Interviewer: A tyrosine sits on a loop near the end of our target, a MoaD/ThiS family protein from Gammaproteobacteria, and an 87-residue helical minibinder is modelled against it.

The target is: MTRPEYSSDMTTQVIFSSELQRVTGVRETNVEAEDYRSLVSEITDRYKELMATDIMDMSVAINGEIITEPMLEKISPGSEVHFLYRIEGG

The starting binder is: MSSRERRGRRRRLRRVLARLSVIVGKAREAGEPEATIARVVELAGRVFARAGAHRQEQLLRVLQDFRDRPPTPASMKALIQMLRQLQ

In silico complex, binder last:
């Protein structure tokens, strides 16, 4: 199966970790949020069974850069956000 | 190292190689740079060679997760950083 040719420049693509995907039922979704806090709110509003703490406990990469302190991080429109498996001890 | 430990290590190695093969194939099909793909393979090999069983299982979980992600410049960059964290 081929990947879609493009992603929207007006929205941000969010790709869930396997742990989060078990709750959301989808591998990815799109959001309009322009910062991390708004992104978490938009996702928890969309997926009522997902808790904000589950999301905030994951590692996160924005446009390929892993962000250690994401709470005040800005997210430009058209970004790609990955929630990642948390590596214990490291 | 015991026979059981050697068999476990070989099994984990085969699984690492299988998951890397899928990642590499998808990344090439998507047009990711060969240098980036080579870096992923090199780092995964270093992690496997230096790690005990627990860390090797963490490597397998990371590779499985990225095997299933879209192969974009951002995902490849994130994978490299995850592999560096496992070193």
């Amino acid at each position: 199966m081929t990947r879609p040719e493009y992603s929207s420049d007006m929205t941000t693509q969010v790709i869930f970790s396997s742990e989060l995907q078990r709750v959301t039922g989808v591998r990815e979704t799109n959001v309009e949020a322009e910062d991390y806090r708004s992104l978490v709110s938009e996702i928890t509003d969309r997926y009522k069974e997902l808790m904000a703490t589950d999301i905030m406990d994951m590692s996160v990469a924005i446009n390929g850069e892993i962000i250690t302190e994401p709470m005040l991080e800005k997210i430009s429109p058209g970004s790609e956000v990955h929630f990642l498996y948390r590596i214990e001890g490291g | 190292m015991s026979s059981r430990e050697r068999r476990g290590r070989r099994r984990r190695l085969r699984r690492v190689l299988a998951r890397l093969s899928v990642i590499v194939g998808k990344a090439r099909e998507a047009g990711e740079p060969e240098a980036t793909i080579a870096r992923v393979v090199e780092l995964a090999g270093r992690v496997f060679a230096r790690a005990g069983a627990h860390r090797q299982e963490q490597l397998l979980r990371v590779l499985q997760d990225f095997r299933d992600r879209p192969p974009t410049p951002a995902s490849m960059k994130a994978l490299i950083q995850m592999l560096r964290q496992l070193q």

What kind of evidence do we have?

Designer: Every structure here is computed, and every verdict on binding is drawn from those structures, with nothing measured. At the start, binder helix 3 meets that tyrosine, Y85, along with target S18 and L84. The following loop reaches target I15, E80 and H82, and helix 4 lies against target G64, I66 and I87.

Interviewer: What does Q85D do in the binder's helix 4?

Designer: It brings a large predicted loss. The glutamine rests against target I87, whereas with aspartate the model cannot place the binder reliably. A short, charged side chain is probably a poor neighbour for isoleucine.

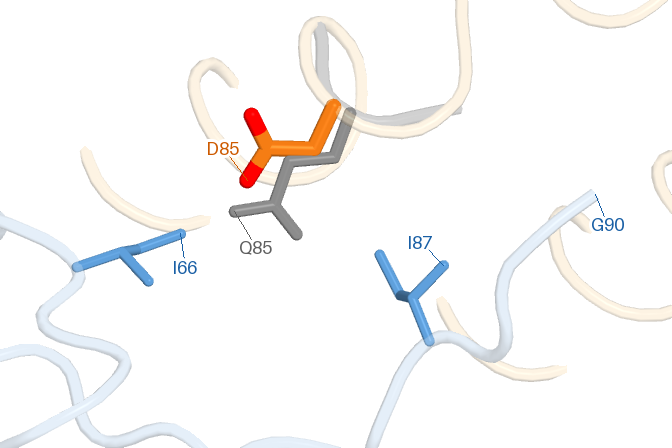
Q85D near target I66, I87 and G90, with the old side chain gray, the new one orange and target residues blue. In every panel, a dashed line is a polar contact in that particular model; the text counts only contacts that most of the models share.

Interviewer: And the uncharged version, Q85N?

Designer: That is expected to be a weaker binder than the start. Asparagine keeps the amide but is one carbon shorter, and only grazes target I66 and I87. The position seems to need enough hydrocarbon to reach I87, so the glutamine stays.

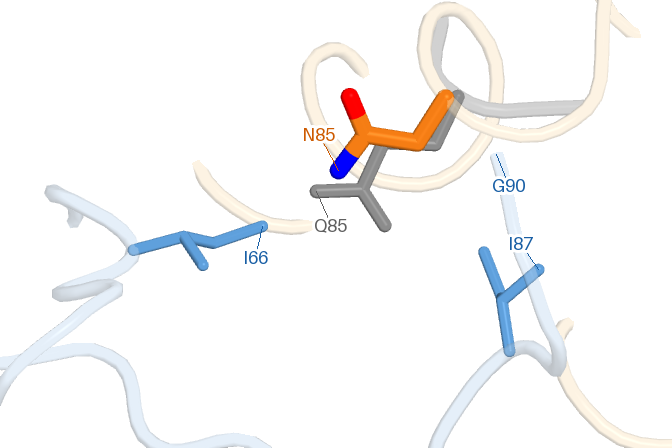
Q85N beside target I66, I87 and G90.

Interviewer: How about P71L, in the binder loop between helices 3 and 4?

Designer: It is predicted to be helpful, and this becomes the best design so far. Neither residue has a lasting contact with the target. Elsewhere, binder Q64 and D68 gain hydrogen bonds to target S18, while binder R69 stops leaning on target H82. Removing proline's backbone constraint may let the end of helix 3 settle differently.

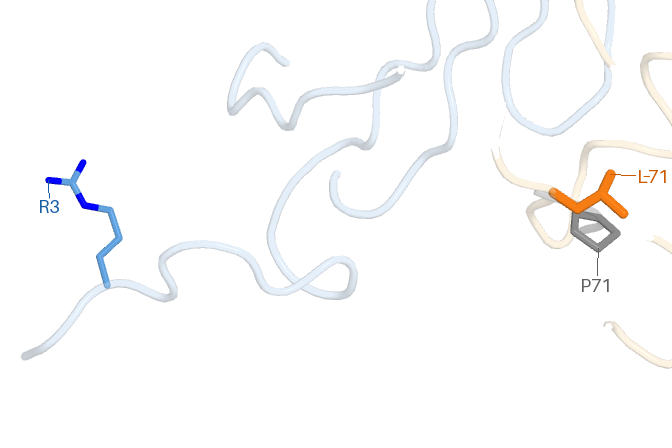
P71L with target R3.

Interviewer: What happens on adding Q58Y/P73H, in helices 3 and 4?

Designer: The design is less likely to bind, by the model, and both are dropped. The tyrosine keeps glutamine's contact with target Y85, adds I87 and E88, and hydrogen-bonds to the target's R86 backbone. The histidine loses proline's faint touch on target E80. Meanwhile binder V62 comes off target I87, and binder Q64 off target S18. Since the two changes come together, neither can be singled out.

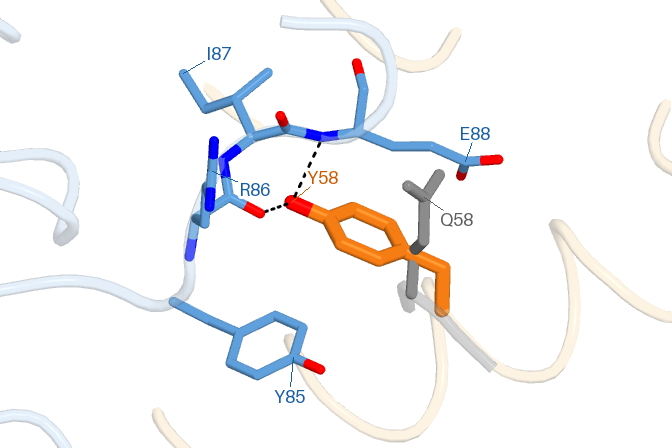
Q58Y among target Y85, R86, I87 and E88.

Interviewer: What about Q81F, in helix 4?

Designer: It is predicted to be very harmful. Glutamine lies against target I66 and hydrogen-bonds to the backbone of target G64 and I66. Phenylalanine keeps only the packing, and helix 3 also loses hydrogen bonds to target S18 and Q21. A nonpolar ring may be ill suited to this stretch of polar backbone.

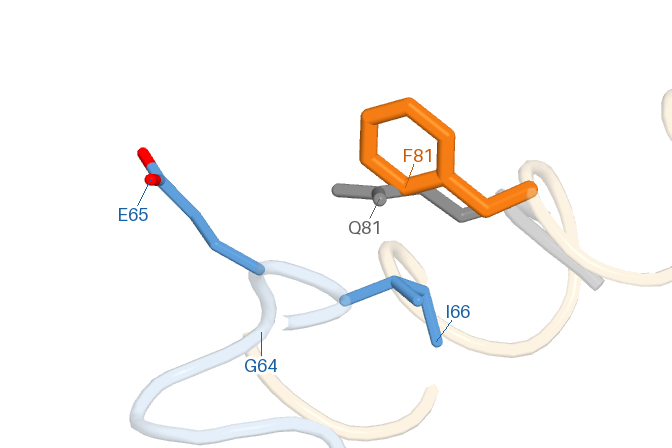
Q81F beside target G64, E65 and I66.

Interviewer: How does S21G/G25A fare, over in helix 1?

Designer: It gives a predicted gain, and the pair joins P71L in the best design so far. Neither position touches the target consistently, before or after, so the contacts offer no explanation. An effect on the binder's own fold is possible, but the two substitutions cannot be separated.

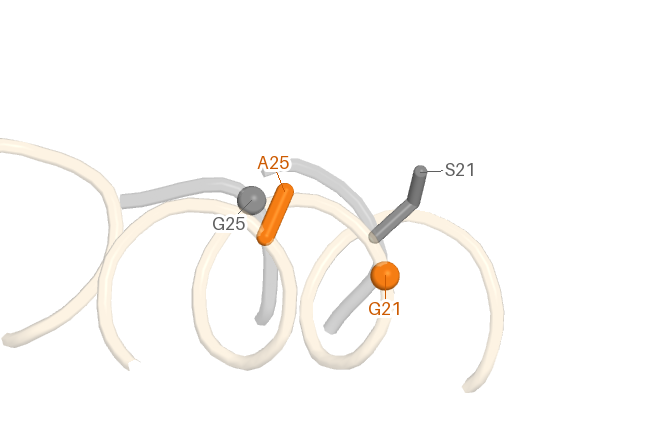
S21G/G25A in the binder, with no target residue near enough to draw.

Interviewer: On that background, what does Q81L do?

Designer: The result is expected to be a much weaker binder. Here the glutamine hydrogen-bonds to target E65 while touching target I66. Leucine still touches I66, but has no polar group to offer its surroundings.

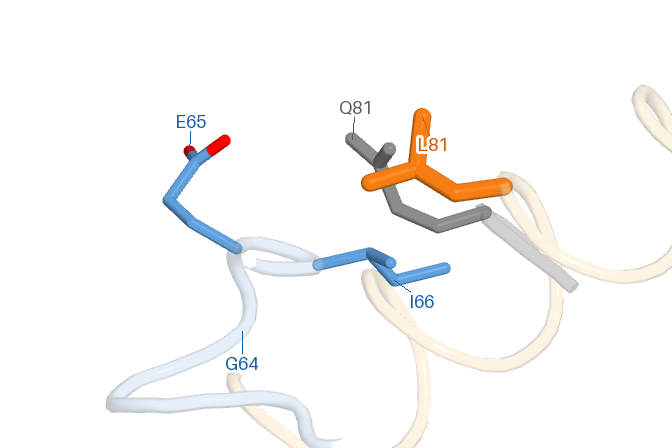
Q81L with target G64, E65 and I66.

Interviewer: And Q81Y?

Designer: That is a large predicted loss too. Tyrosine meets target I66, but its hydroxyl does not replace the bond to target E65. Binder M82 loses target I66, and binder R69 gives up a bond to the target's F16 backbone while regaining packing against H82. Together, these variants suggest that binder position 81 prefers a flexible side chain with a polar tip.

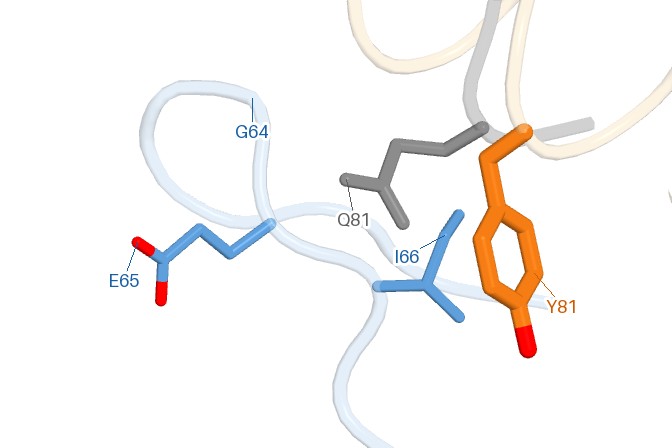
Q81Y next to target G64, E65 and I66.

Interviewer: What comes of S75N, early in helix 4?

Designer: By the model, it is far less likely to bind. The serine only brushes target E80 and H82, yet with asparagine no dependable arrangement of the complex emerges. There may be too little room for a larger side chain, though such light contacts cannot settle that.

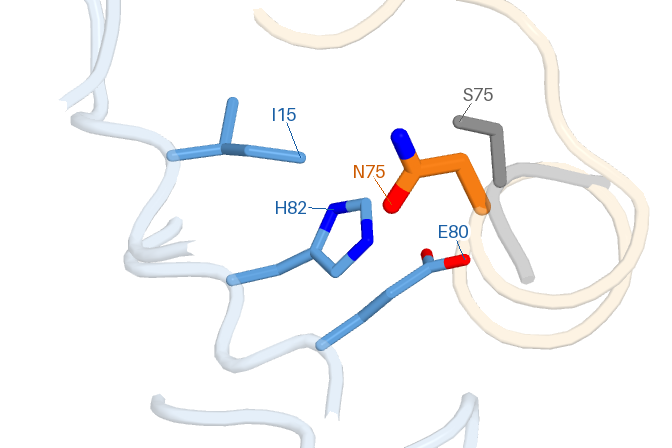
S75N laid onto the earlier design's pose, near target I15, E80 and H82.

Interviewer: And V62S/A74L, in helices 3 and 4?

Designer: This pair is predicted to be very harmful. Valine sits against target I87, while serine hardly reaches it or target Y85. Leucine keeps alanine's contact with target N63 and spreads onto G64 and E80, but the hydrogen bond from its own backbone to E80 is gone. Lost hydrophobic contact, added bulk or both could be responsible.

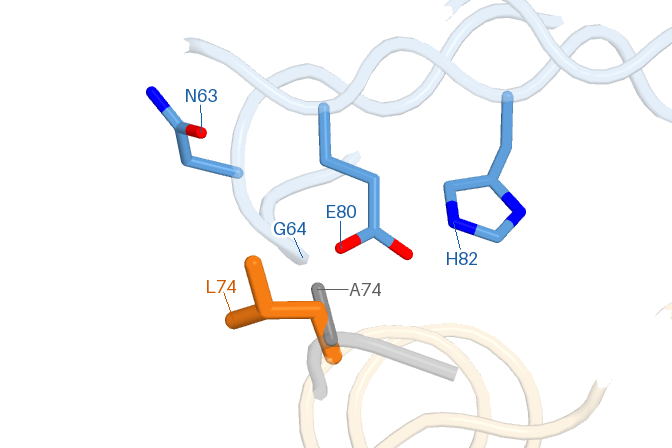
A74L among target N63, G64, E80 and H82.

Interviewer: What does R69F do in the binder's loop?

Designer: It is expected to make a much stronger binder, and is carried forward in the best design so far. Arginine touches target I15 and hydrogen-bonds to target H82 and the backbone of F16 and F83. Phenylalanine gives up those bonds and nestles against target I15, H82 and L84, while binder S75 gains a hydrogen bond to H82. These strand residues form a largely nonpolar patch, which probably suits a hydrophobic group better than a charge that must shed water to sit there.

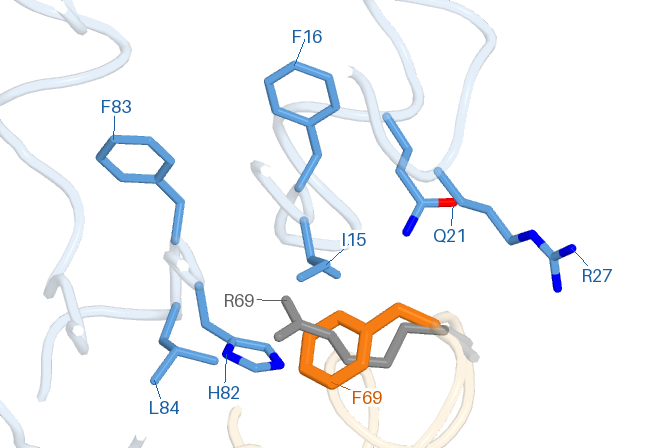
R69F amid target I15, H82, L84 and their neighbours.

Interviewer: How about reversing a charge in helix 3, with D65K?

Designer: The predicted loss is large. Aspartate fits against target S17 and L84 and hydrogen-bonds to the backbone of target S18 and Y85, bridging two segments of the site. With lysine, the model finds no convincing placement. A compact carboxylate can accept bonds from backbone NH groups, and a long, positive side chain presumably cannot fill that role.

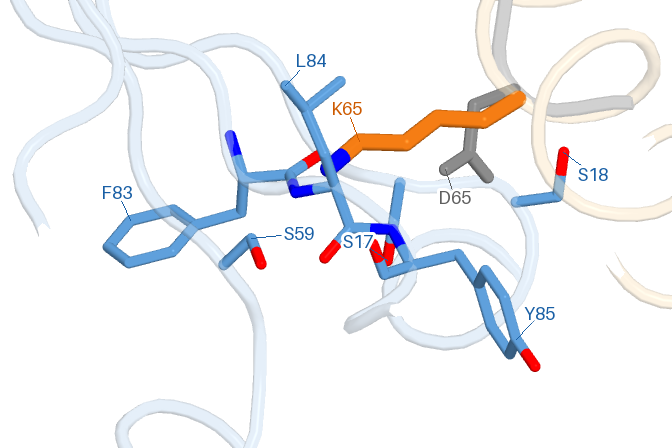
D65K laid onto the earlier design's pose, with target S17, S18, L84 and Y85.

Interviewer: Back in helix 4, what about Q85L?

Designer: It is predicted to be harmless, about level with the best design so far, which keeps its glutamine. Leucine likewise rests on target I87, and binder Q58 picks up a bond to the target's E88 backbone. Set beside aspartate and asparagine, this suggests that nonpolar contact matters here more than the amide.

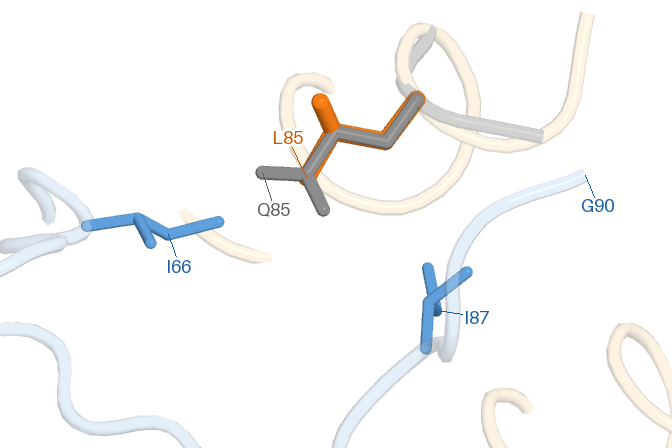
Q85L near target I66, I87 and G90.

Interviewer: And R61K, in helix 3?

Designer: There is no clear predicted gain or loss, so arginine stays. Lysine keeps the contact with target Y85 but loses the salt bridge to target E19. That bridge appears dispensable, at least while a long side chain still lies along the tyrosine.

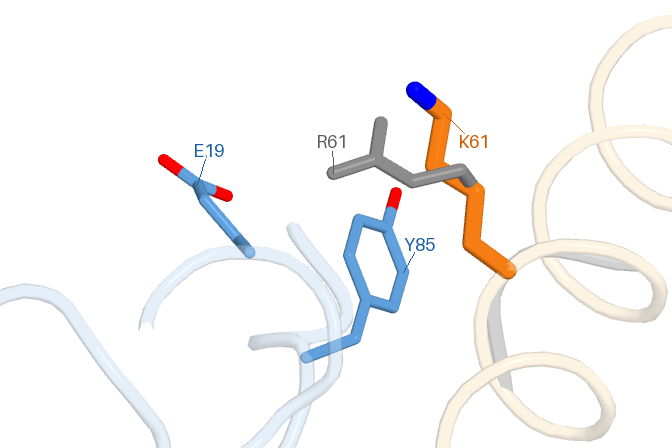
R61K with target E19 and Y85.

Interviewer: What does a larger ring do in the loop, with F69W?

Designer: The design is less likely to bind, by the model. Tryptophan still covers target I15, H82 and L84, and also reaches R27. However, the backbone of binder D68 switches its hydrogen bond from target Q21 to R27, and binder Q64 no longer presses on target S18. The extra bulk may displace the end of helix 3.

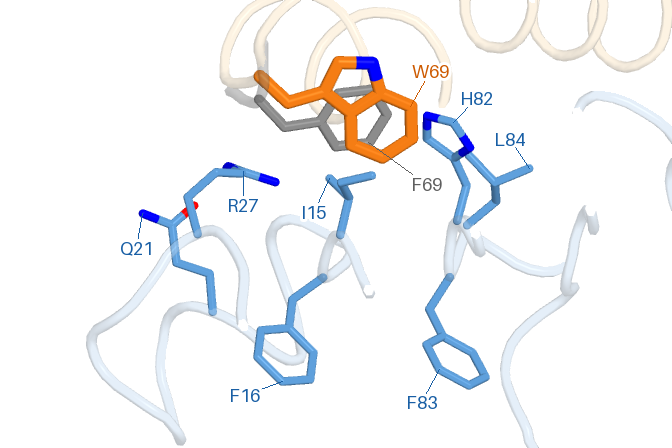
F69W among target I15, Q21, R27, H82 and L84.

Interviewer: And F69M?

Designer: It is expected to bind about as well as the phenylalanine design, which is retained. Methionine covers the same target I15, H82 and L84, and binder P70 gains a contact with I15. The patch seems to need a hydrophobic group of suitable size, aromatic or otherwise.

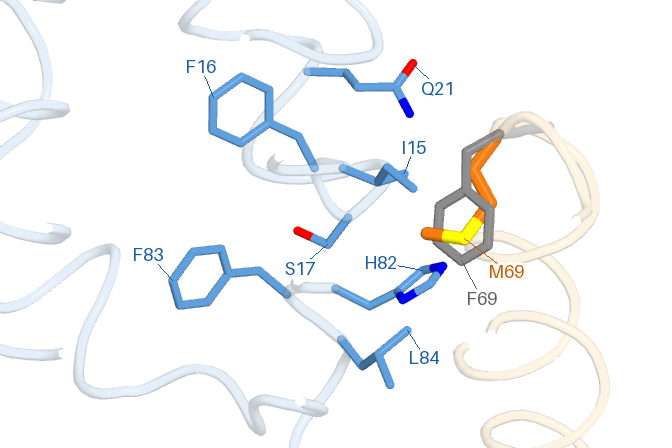
F69M with target I15, H82, L84 and nearby residues.

Interviewer: How does K77R fare in helix 4?

Designer: The swap is predicted to be neutral and is not kept. Lysine lies against target G64 and E65 and forms a salt bridge with E65. Arginine keeps G64 and instead hydrogen-bonds to the target's N63 backbone, so one polar interaction may compensate for the other.

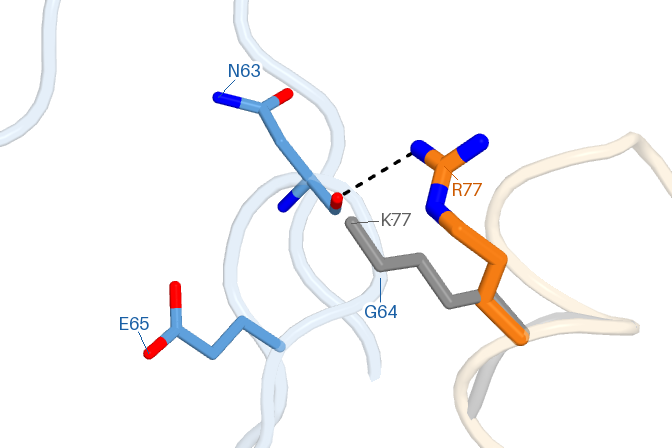
K77R beside target N63, G64 and E65.

Interviewer: What about Q81E?

Designer: By the model, it is about as likely to bind, and glutamine remains. In the best design so far, binder Q81 hydrogen-bonds to the backbone of target G64 and I66. Glutamate loses those bonds but still touches I66, and binder K77 stops packing against target E65. So the bonds alone cannot explain the results with phenylalanine, leucine and tyrosine. Glutamine's shape and polarity, which glutamate shares, look more important.

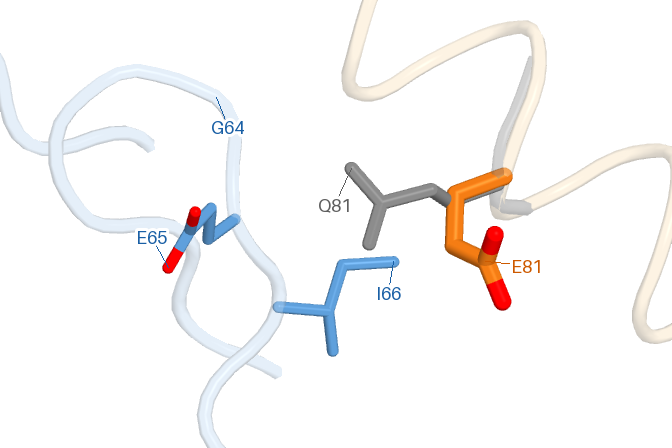
Q81E near target G64, E65 and I66.

Interviewer: And A78E, also in helix 4?

Designer: That is a predicted loss. Alanine simply touches target G64. Glutamate extends to target A61 and H82 as well, hydrogen-bonding to H82 and the G64 backbone. Binder Q58 and T72 gain contacts too, but binder D65 loses target L84, binder A74 loses target N63, and binder S75 loses its bond to target H82. A larger, charged group here may unsettle its neighbours' fit.

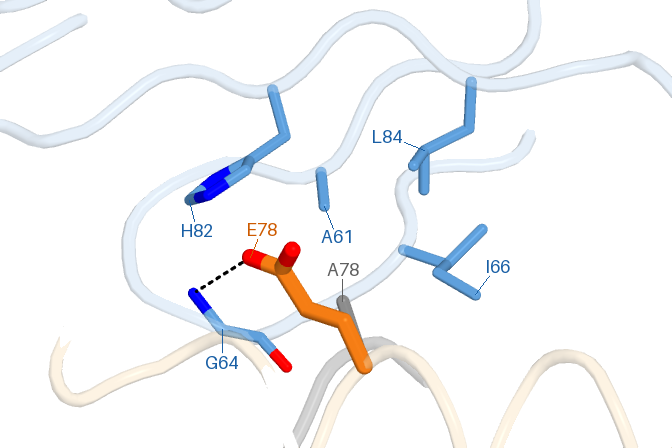
A78E among target A61, G64, I66, H82 and L84.

Interviewer: Which design comes out best overall?

Designer: The one carrying S21G/G25A/R69F/P71L. It is expected to be a much stronger binder than the start, and its interface is predicted with confidence.

Its sequence is: MSSRERRGRRRRLRRVLARLGVIVAKAREAGEPEATIARVVELAGRVFARAGAHRQEQLLRVLQDFRDFPLTPASMKALIQMLRQLQ

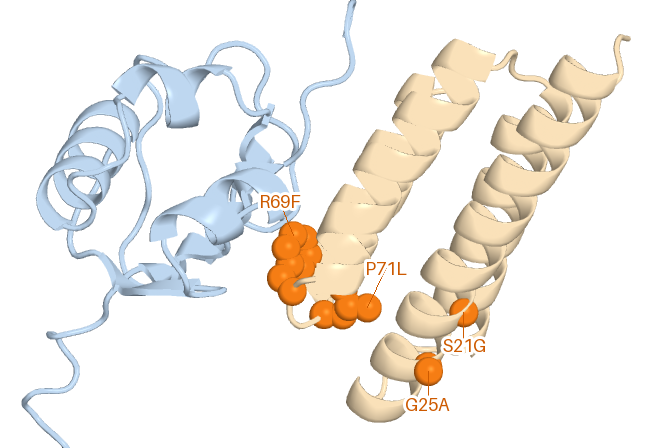
The whole complex, with the target pale blue, the binder pale orange and the side chains changed by S21G/G25A/R69F/P71L as orange spheres.

Interviewer: So what does this target want from a binder?

Designer: The predictions favor hydrophobic cover over target I15, H82 and L84, supplied by phenylalanine or methionine at binder position 69. They also favor keeping binder D65, which bridges the backbone of target S18 and Y85. Around these, binder V62, F66, M82 and L86 cover the nonpolar surface of target I66, L84, Y85 and I87.

On the binder, position 81 does best with glutamine or glutamate, position 85 with glutamine or leucine, and positions 61 and 77 take either lysine or arginine. L71 and the G21/A25 pair are favored without steady target contacts of their own.

The predictions argue against arginine or tryptophan at binder position 69, lysine at 65, leucine or aromatic rings at 81, and short polar side chains at 85. They also favor leaving binder S75 and A78 small, even though a larger residue at 78 touches more of the target.